The starting design was an antibody Fv directed at a bacterial MOSC domain-containing protein. Its heavy chain (HC) lay across a largely helical stretch of the target, and its light chain (LC) reached from that stretch to a neighbouring phenylalanine-rich patch.

Target: MSVMKKVVALFIAEDGEAPMQAVDTVQLESGKGIVGDRYYHDKGTFSEKLAGLPDRELTLIESEKIADFNQTFGFDFSSGDFRRNIVTEGVDLNSLVDQEFSIGAVRLRGIRLCEPCAHLAGVLVPELLPGMVHKAGLRAQILEDGLINISDPIQI

Starting design: VH: QVQLVESGGGVVRPGRSLRLSCAASGFTLSDYFMNWVRQAPGKGLEWVAYIRRSGNKTYYRDSVKGRFTISRDDSKNTLYLQMNSLRTEDTAVYYCARLDMEELTPNDWAYRMDVWGLGTTVTVSS VL: DIVMTQSPLSLSVTPGEPASISCRSSQSLDTETGLIYLDWYLQKPGHSPQLLIYLASERFSGVPDRFSGSGSGTEYTLKISRVEAEDVGVYYCMQNLFFPRTFGQGTKLEIK

Computed backbone of the complex, before any changes:
């Protein structure tokens, strides 16, 4: 019996310095991102540069990777601290690079790993850099508009 | 010239408080993680606390949690350690130390305590 | 907490001869990238600590090339190829991967 593939938490932030806010539902718009999220508003007027950056629309992280980091390296971060939009359970997100998948009725495409960087490590802890390499999530492109809710199933 | 200078140490009775300062010059304090490390007389080094380079998130060793508070004032370029409910085992020289982060490749980063202060002595005795 | 154990705790060396200091960690410090967050510090008499080696083997700026670091897993070594009088002091290893950061007990190096 496999673990059910689902959404367990959703987060947005109004700007890059705002705390991530837990929400029950997010509205996704292809080519733009999540309504109300910092990257959606920072790119409210669409430019040629934005159209070529599909890896900024949506980010995901595995709840299992957060739990493993905390336990292994001695921290107690909450899932919102990692500043990703969608927290998943039961999904190997790294395997979704260059793959289409669905959350609820919304189709998505994995683009590349969301690696820890000095900016996020500066916000959290420097140990994030060695501790979360290849484990800090997935950047995804939104292929069609729609809503995602907590507990929505994830289909590969 | 990059420099850290601690002050505020002294002799106090158990249960009292002290506030240590660490003045930074030659760099902007808020660009770095900052640490306090202590050394009891005749003993080795012991990490105490650090504060992340952005915001005020703080981390402590268990033996000082709830008693010590690390903070900074970016307008004064100064790091602080507020030490409450002092115990005799807190007797030590206290150092502040800067943690520098260096990109080697996009995925490979070094971090190390590259600059240390001169130290300030705290003696807790009855 | 990760325990860092140094040996020897004290070392007397004739000037010009080599010295070697060992550091053992209670858990592996290996990482997926191959970087190993193990640092070495020297505290000269009456001074604050100074960084010598970071990432197990990288010499910090200004550190003479007679100092070298090596190791992986749980075993690390600092070597001084030719000890000089200015090398007197206490040497500490520190792991910088797991919270909280922890130091070894120190190795005092003296001149015979």
């Amino acid at each position: 019996m496999s673990v059910m593939k689902k959404v367990v938490a959703l987060f947005i932030a109004e700007d890059g310095e705002a705390p991530m806010q837990a929400v029950d539902t997010v509205q996704l718009e292809s080519g733009k991102g999540i309504v109300g999220d910092r990257y959606y508003h920072d790119k409210g007027t669409f430019s040629e540069k934005l159209a070529g950056l599909p890896d900024r629309e949506l980010t995901l992280i595995e709840s299992e990777k957060i739990a493993d980091f905390n336990q292994t390296f001695g921290f107690d971060f909450s899932s919102g601290d990692f500043r990703r939009n969608i927290v998943t359970e039961g999904v190997d997100l790294n395997s979704l690079v260059d793959q289409e998948f669905s959350i609820g009725a919304v189709r998505l495409r994995g683009i590349r790993l969301c690696e820890p960087c000095a900016h996020l490590a500066g916000v959290l802890v420097p140990e994030l850099l060695p501790g979360m390499v290849h484990k800090a999530g997935l950047r995804a492109q939104i292929l069609e508009d729609g809503l995602i809710n907590i507990s929505d199933p994830i289909q590969i | 010239q990059v420099q850290l200078v601690e002050s505020g140490g002294g002799v106090v009775r158990p249960g009292r408080s002290l506030r240590l300062s660490c003045a930074a010059s030659g760099f902007t304090l808020s660009d770095y993680f900052m640490n306090w490390v202590r050394q009891a007389p005749g003993k080795g080094l012991e990490w105490v606390a650090y504060i992340r380079r952005s915001g005020n998130k703080t981390y402590y060793r268990d033996s000082v949690k709830g008693r010590f508070t690390i903070s900074r004032d970016d307008s004064k370029n100064t790091l602080y350690l507020q030490m409450n409910s002092l115990r005799t085992e807190d007797t030590a020289v206290y150092y502040c130390a800067r943690l520098d982060m260096e990109e080697l490749t996009p995925n490979d980063w070094a971090y190390r305590m590259d600059v240390w202060g001169l130290g300030t002595t705290v003696t807790v005795s009855s | 907490d990760i325990v860092m154990t140094q040996s020897p705790l004290s070392l007397s060396v004739t000037p010009g001869e080599p010295a070697s200091i060992s550091c053992r960690s209670s858990q592996s410090l290996d990482t997926e990238t191959g970087l190993i967050y193990l640092d070495w510090y020297l505290q000269k008499p009456g001074h604050s600590p100074q960084l010598l080696i970071y990432l197990a083997s990288e010499r910090f700026s200004g550190v003479p090339d007679r100092f070298s670091g090596s190791g992986s897993g749980t075993e690390y070594t600092l070597k001084i190829s030719r000890v000089e009088a200015e090398d007197v002091g206490v040497y500490y290893c520190m792991q910088n991967l797991f919270f909280p950061r922890t130091f070894g007990q120190g190795t005092k190096l003296e001149i015979k």

All structures and binding changes described here were predicted by a computational model, not observed in an experiment. Numbering is sequential along each chain. Antibody residues carry an HC or LC label, and unlabelled residues belong to the target.

At the centre, HC Phe33 rested against Ala121, Gly122, Leu124, Val125 and Pro126. The target's Glu127 took a hydrogen bond from HC Tyr50 and formed a salt bridge with LC Arg101, while LC Leu97, LC Phe98 and LC Phe99 gathered around Phe73. This design was the initial parent sequence, and a variant replaced its parent only when predicted to bind better.

In terms of predicted binding, HC F33E was a large step backward from the parent sequence. The phenylalanine had covered a nonpolar surface between Ala121 and Pro126, and with glutamate the antibody could not be placed reliably. Burying a charge there, in place of an aromatic ring, was probably costly.

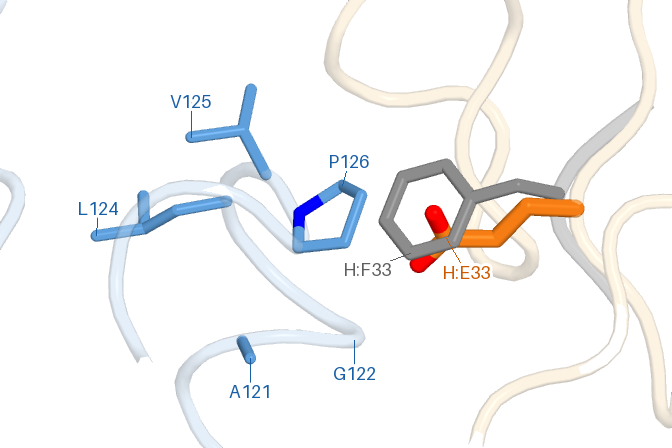
HC F33E laid onto the parent's pose near Ala121, Gly122 and Leu124 to Pro126, with the old side chain gray, the new one orange and target residues blue. The close-ups each come from a single predicted structure, whose polar contacts are dashed; the description keeps to bonds found in a majority of the models.

The variant pairing HC W109Y with HC Y111D had a far lower computed affinity than the parent sequence. HC Trp109 had touched Ala118 and Leu129, and HC Tyr111 had leaned on Pro126 and Pro130. No dependable structure emerged. Aromatic rings stack well against proline and aspartate does not, which made HC Y111D a plausible cause, though the substitutions were not separated.

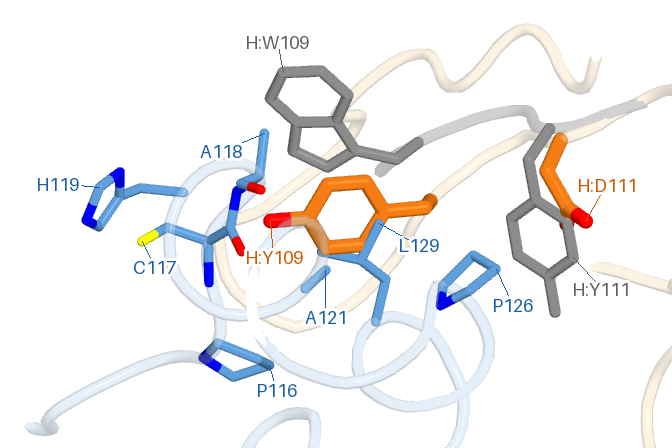
HC W109Y and HC Y111D laid onto the parent's pose, near Ala118, Pro126 and Leu129.

HC R52I with HC Y59F, assessed against the target, gave a predicted gain in affinity. The arginine had lain against Val123, whereas isoleucine only grazed Gly122 to Leu124. HC Phe59 gave up the tyrosine's hydrogen bond to the Leu124 backbone but added Phe77 to its contacts with Phe75 and Val125. Nearby, HC Lys57 now reached Phe77 and Leu124 and formed a salt bridge with Asp81. Less polar side chains may have suited this hydrophobic patch, and both were carried forward.

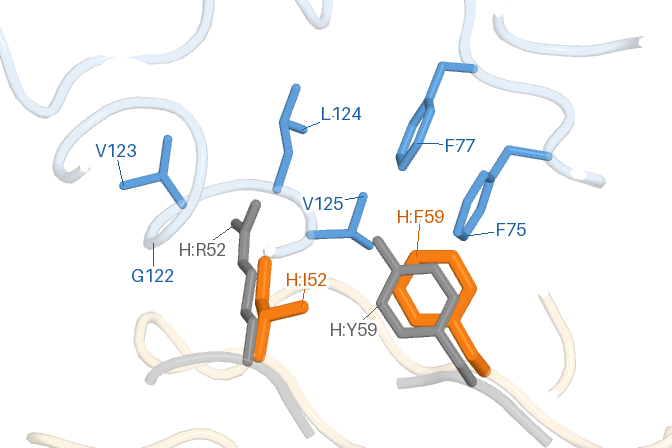
HC R52I and HC Y59F beside Phe75, Phe77 and Gly122 to Val125.

The HC I52W variant was one to drop, as it was predicted to bind far worse. Isoleucine had made only glancing contact, yet tryptophan left the complex without a trustworthy pose. The indole was probably too bulky: light contact need not mean there is room to grow.

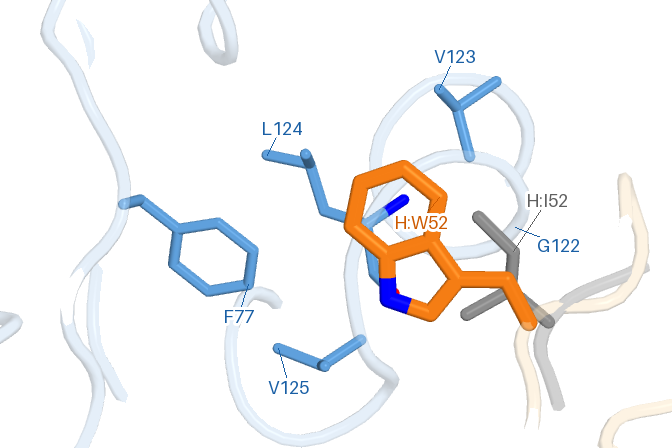
HC I52W beside Phe77 and Gly122 to Val125.

The next change was HC D108T with LC F99L, and the modelled hold on the target became much tighter. Neither residue at HC position 108 made lasting contact, and LC Leu99 kept the phenylalanine's backbone hydrogen bond with Phe73 and its contacts with Gly74 and Phe75. Elsewhere, HC Lys57 left Asp81 and Leu124 to bond with both the side chain and backbone of Asp76, HC Tyr50 settled against Glu127, and HC Phe59 lost Val125. These shifts did not clearly explain so large a gain. Both substitutions entered the parent sequence.

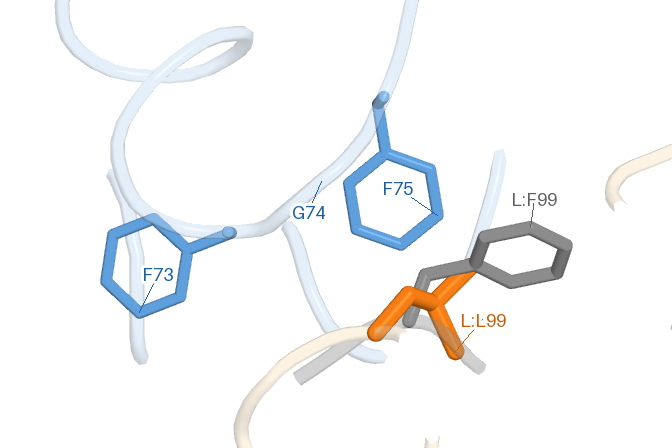
LC F99L beside Phe73, Gly74 and Phe75.

LC E32W together with the reversion LC L99F pushed predicted binding sharply downward. Both positions kept their partners, including Val133 for LC Trp32. Among the surrounding shifts, HC Lys57 regained Asp81 but lost its bond to the Asp76 backbone, and HC Phe33 lost Leu124. The result fitted a preference for leucine at LC position 99, but the tryptophan could equally have been responsible.

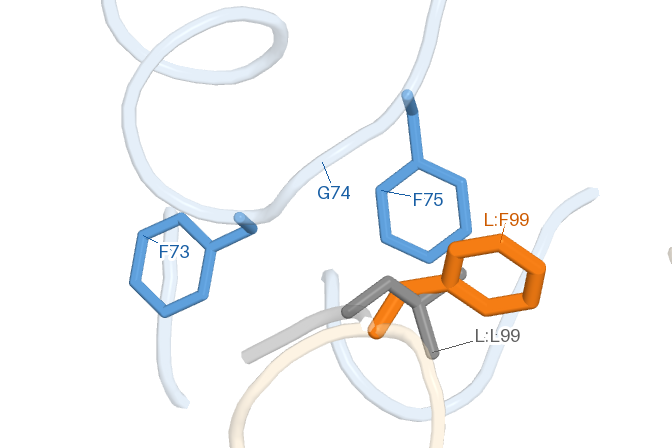
LC L99F beside Phe73, Gly74 and Phe75.

In terms of computed binding, HC Y50K was neither a gain nor a loss, and the parent sequence stayed. Tyrosine had contacted Phe75 and Val125 and hydrogen-bonded to Glu127, whereas lysine made a salt bridge to Glu127 alone. The charge pairing may have offset the lost packing.

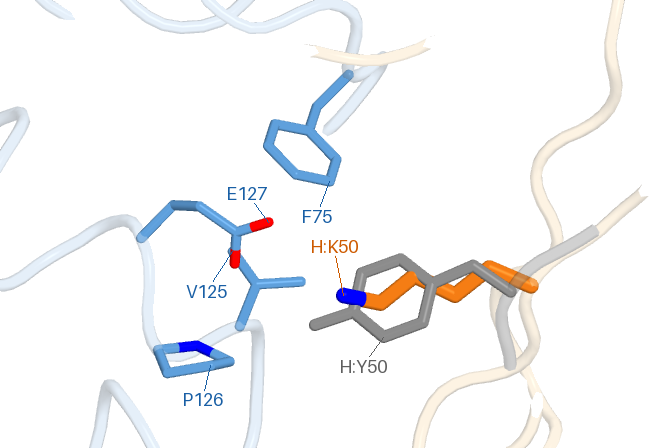
HC Y50K beside Phe75, Val125, Pro126 and Glu127.

With HC F59R and HC L99Y, the expected affinity was much lower than that of the parent sequence. Arginine kept Phe75 but lost Phe77, and tyrosine failed to keep the leucine's contact with Pro126. HC Lys57 also lost its bond to the Asp76 backbone. Poorer nonpolar packing at either substituted site could have contributed.

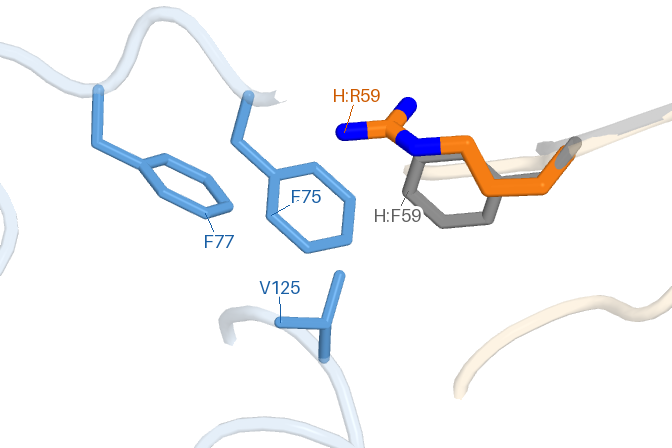
HC F59R near Phe75, Phe77 and Val125, with the parent laid onto the variant's pose.

The variant carrying HC K57N and LC E32F showed a predicted loss in affinity. Asparagine still touched Phe77 but, being shorter and neutral, made neither of the lysine's bonds to Asp76. LC Phe32 met His134 instead of Val133. Losing the Asp76 pairing was a reasonable explanation, although an aromatic residue at LC position 32 had again accompanied a decline.

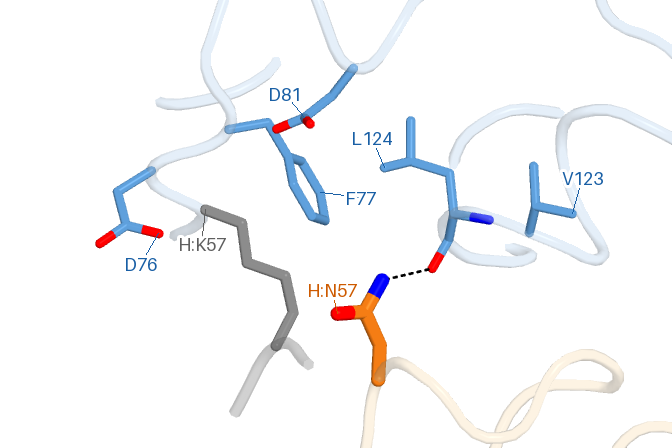
HC K57N near Asp76, Phe77 and Asp81.

HC I52Y with HC L99Y was discarded, since it was modelled as binding far worse. The parent's isoleucine had skimmed Val123 to Val125 and its leucine had touched Pro126, but the variant gave no reliable pose for comparison. Crowding at HC position 52 would fit the tryptophan result, though HC L99Y had also featured in an earlier large loss.

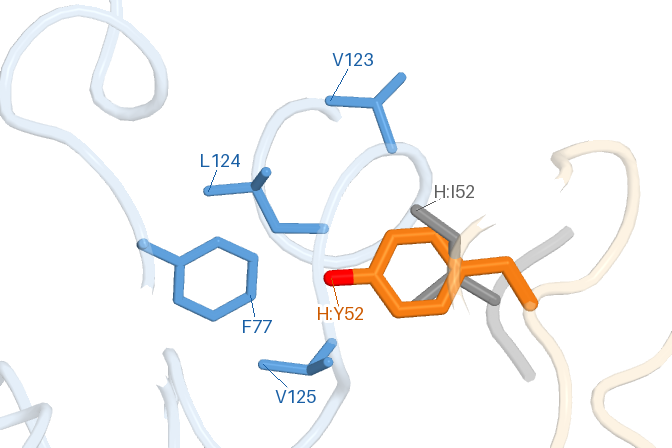
HC I52Y beside Phe77 and Val123 to Val125.

After HC F59L and LC N96D, the predicted hold was neither tighter nor looser. Leucine retained Phe75 without Phe77, and the aspartate put a negative charge near Glu127, which asparagine had only brushed. New contacts from HC Met101 to Ala118 and Ala121, and from HC Thr108 to Leu129, may have compensated. Neither substitution was kept.

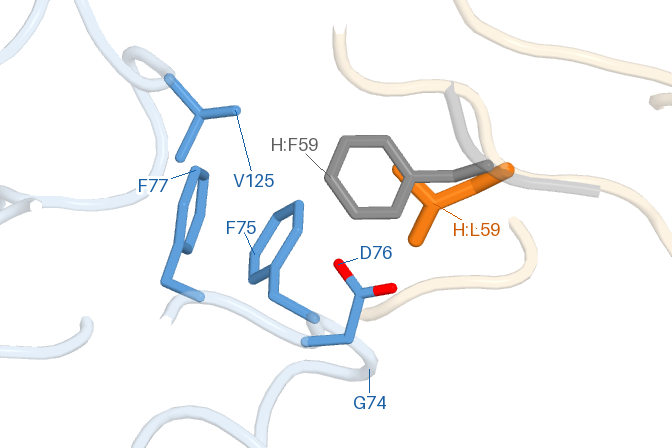
HC F59L beside Gly74 to Phe77 and Val125.

HC W109A pushed computed binding upward. Tryptophan had rested on Ala118 and Leu129, while alanine scarcely reached Leu129. HC Met101, however, gained contacts with Ala118, Ala121 and Gly122, even as HC Leu99 lost Pro126 and HC Tyr111 lost Pro130. Removing the large ring apparently let the flexible methionine settle against these small helical residues. This variant became the parent sequence.

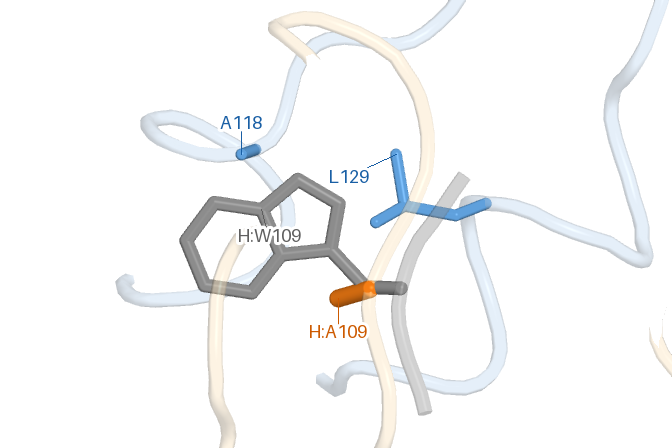
HC W109A beside Ala118 and Leu129.

For predicted binding, LC L97M with LC F98Y was level with the parent sequence and was not adopted. Methionine kept Phe73 but lost Pro130, and tyrosine met Thr72 and Phe73 just as phenylalanine had. The patch seemed to tolerate conservative substitutions that left Phe73 covered.

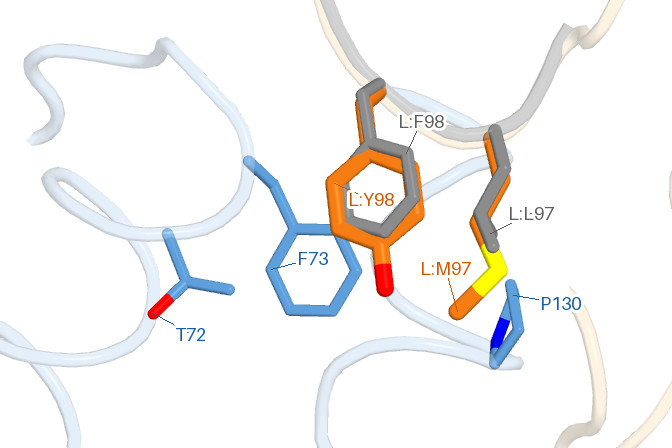
LC L97M and LC F98Y beside Thr72, Phe73 and Pro130.

The modelled affinity of the HC F59Y and HC N107Y variant was about the same as the parent's, so the parent remained. HC Tyr59 kept Phe75 and traded Phe77 for a hydrogen bond to Asp76. HC Tyr107 exchanged the asparagine's bond to the Pro116 backbone for contact with Glu115 and Cys117. These exchanges may have roughly cancelled.

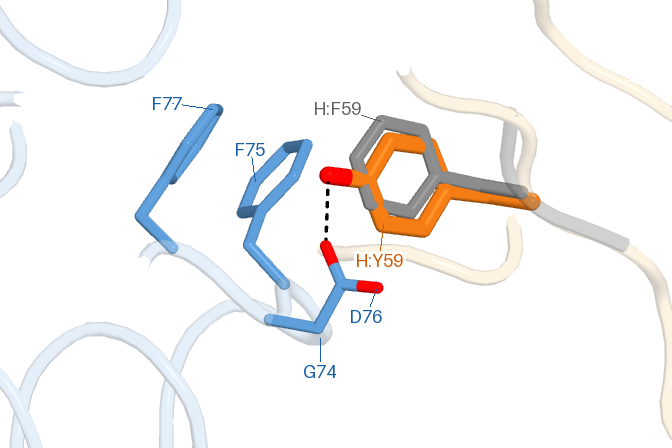
HC F59Y beside Gly74, Phe75, Asp76 and Phe77.

HC F59Y, this time with LC L97I, brought no appreciable change in predicted affinity and was set aside. The tyrosine again swapped Phe77 for Asp76, isoleucine preserved the leucine's contacts with Phe73 and Pro130, and HC Tyr50 lost Val125. Either aromatic ring appeared acceptable at HC position 59 in this background.

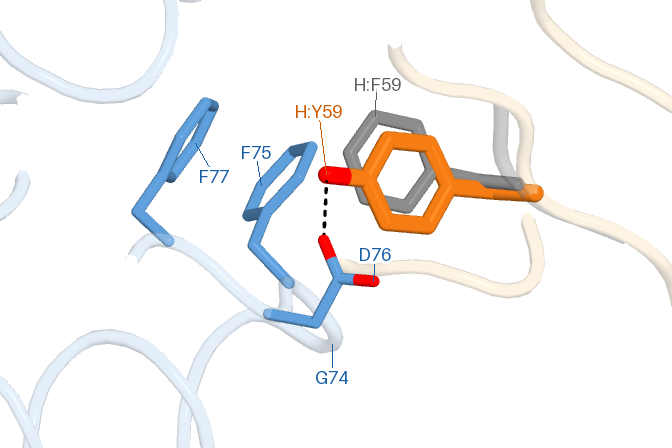
HC F59Y with target residues Gly74 to Phe77.

HC F59K with HC M101F was dropped, being predicted to bind much worse. Lysine kept Phe75 and bonded to the Gly74 backbone but lost Phe77, while phenylalanine added Leu129 to the methionine's contacts. Meanwhile, the hydrogen bonds from HC Tyr50 to Glu127 and from HC Lys57 to the Asp76 backbone disappeared. Either the new charge or the rigid ring may have disturbed them.

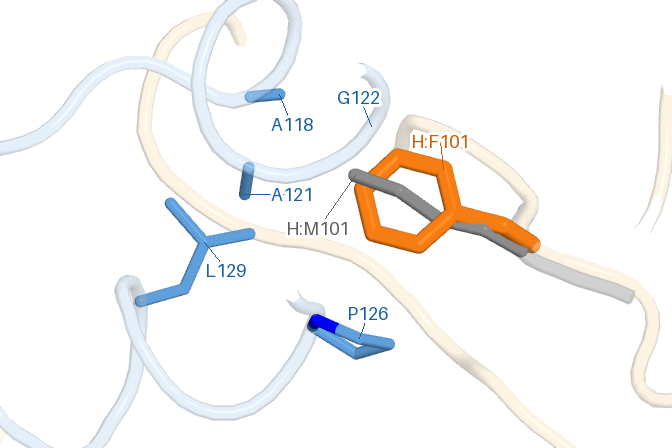
HC M101F beside Ala118, Ala121, Gly122, Pro126 and Leu129.

The best design overall therefore carried HC R52I, HC Y59F, HC D108T, HC W109A and LC F99L. It was predicted to bind far better than the starting design, with a confidently modelled interface.

Final design: VH: QVQLVESGGGVVRPGRSLRLSCAASGFTLSDYFMNWVRQAPGKGLEWVAYIIRSGNKTFYRDSVKGRFTISRDDSKNTLYLQMNSLRTEDTAVYYCARLDMEELTPNTAAYRMDVWGLGTTVTVSS VL: DIVMTQSPLSLSVTPGEPASISCRSSQSLDTETGLIYLDWYLQKPGHSPQLLIYLASERFSGVPDRFSGSGSGTEYTLKISRVEAEDVGVYYCMQNLFLPRTFGQGTKLEIK

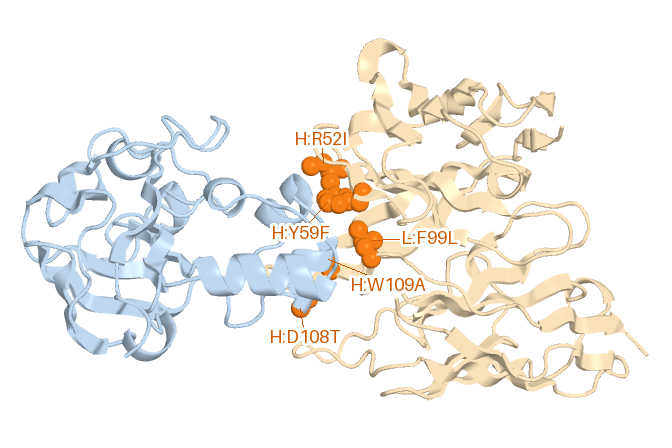
The final complex, with the target pale blue, the antibody pale orange and side chains that differ from the start as orange spheres.

Against this target, the predictions favored a nonpolar core flanked by partners for acidic residues. The core used aromatic rings at HC positions 33 and 111 around Pro126, and methionine at HC 101 against Ala118 to Gly122, helped by a small residue at HC 109. The Phe73 to Phe77 patch suited phenylalanine or tyrosine at HC 59, where leucine was also tolerated, along with an aliphatic residue at LC 97 and an aromatic one at LC 98. Leucine at LC 99 and threonine at HC 108 were favored as a pair. HC Lys57 served Asp76, while LC Arg101 and either tyrosine or lysine at HC 50 served Glu127.

The predictions most directly disfavored glutamate at HC 33 and tryptophan in place of isoleucine at HC 52. With less certainty, because the evidence came from paired substitutions, they also argued against positive charge at HC 59, aspartate at HC 111, asparagine at HC 57, tyrosine at HC 52 or HC 99, and aromatic rings at HC 101 or LC 32.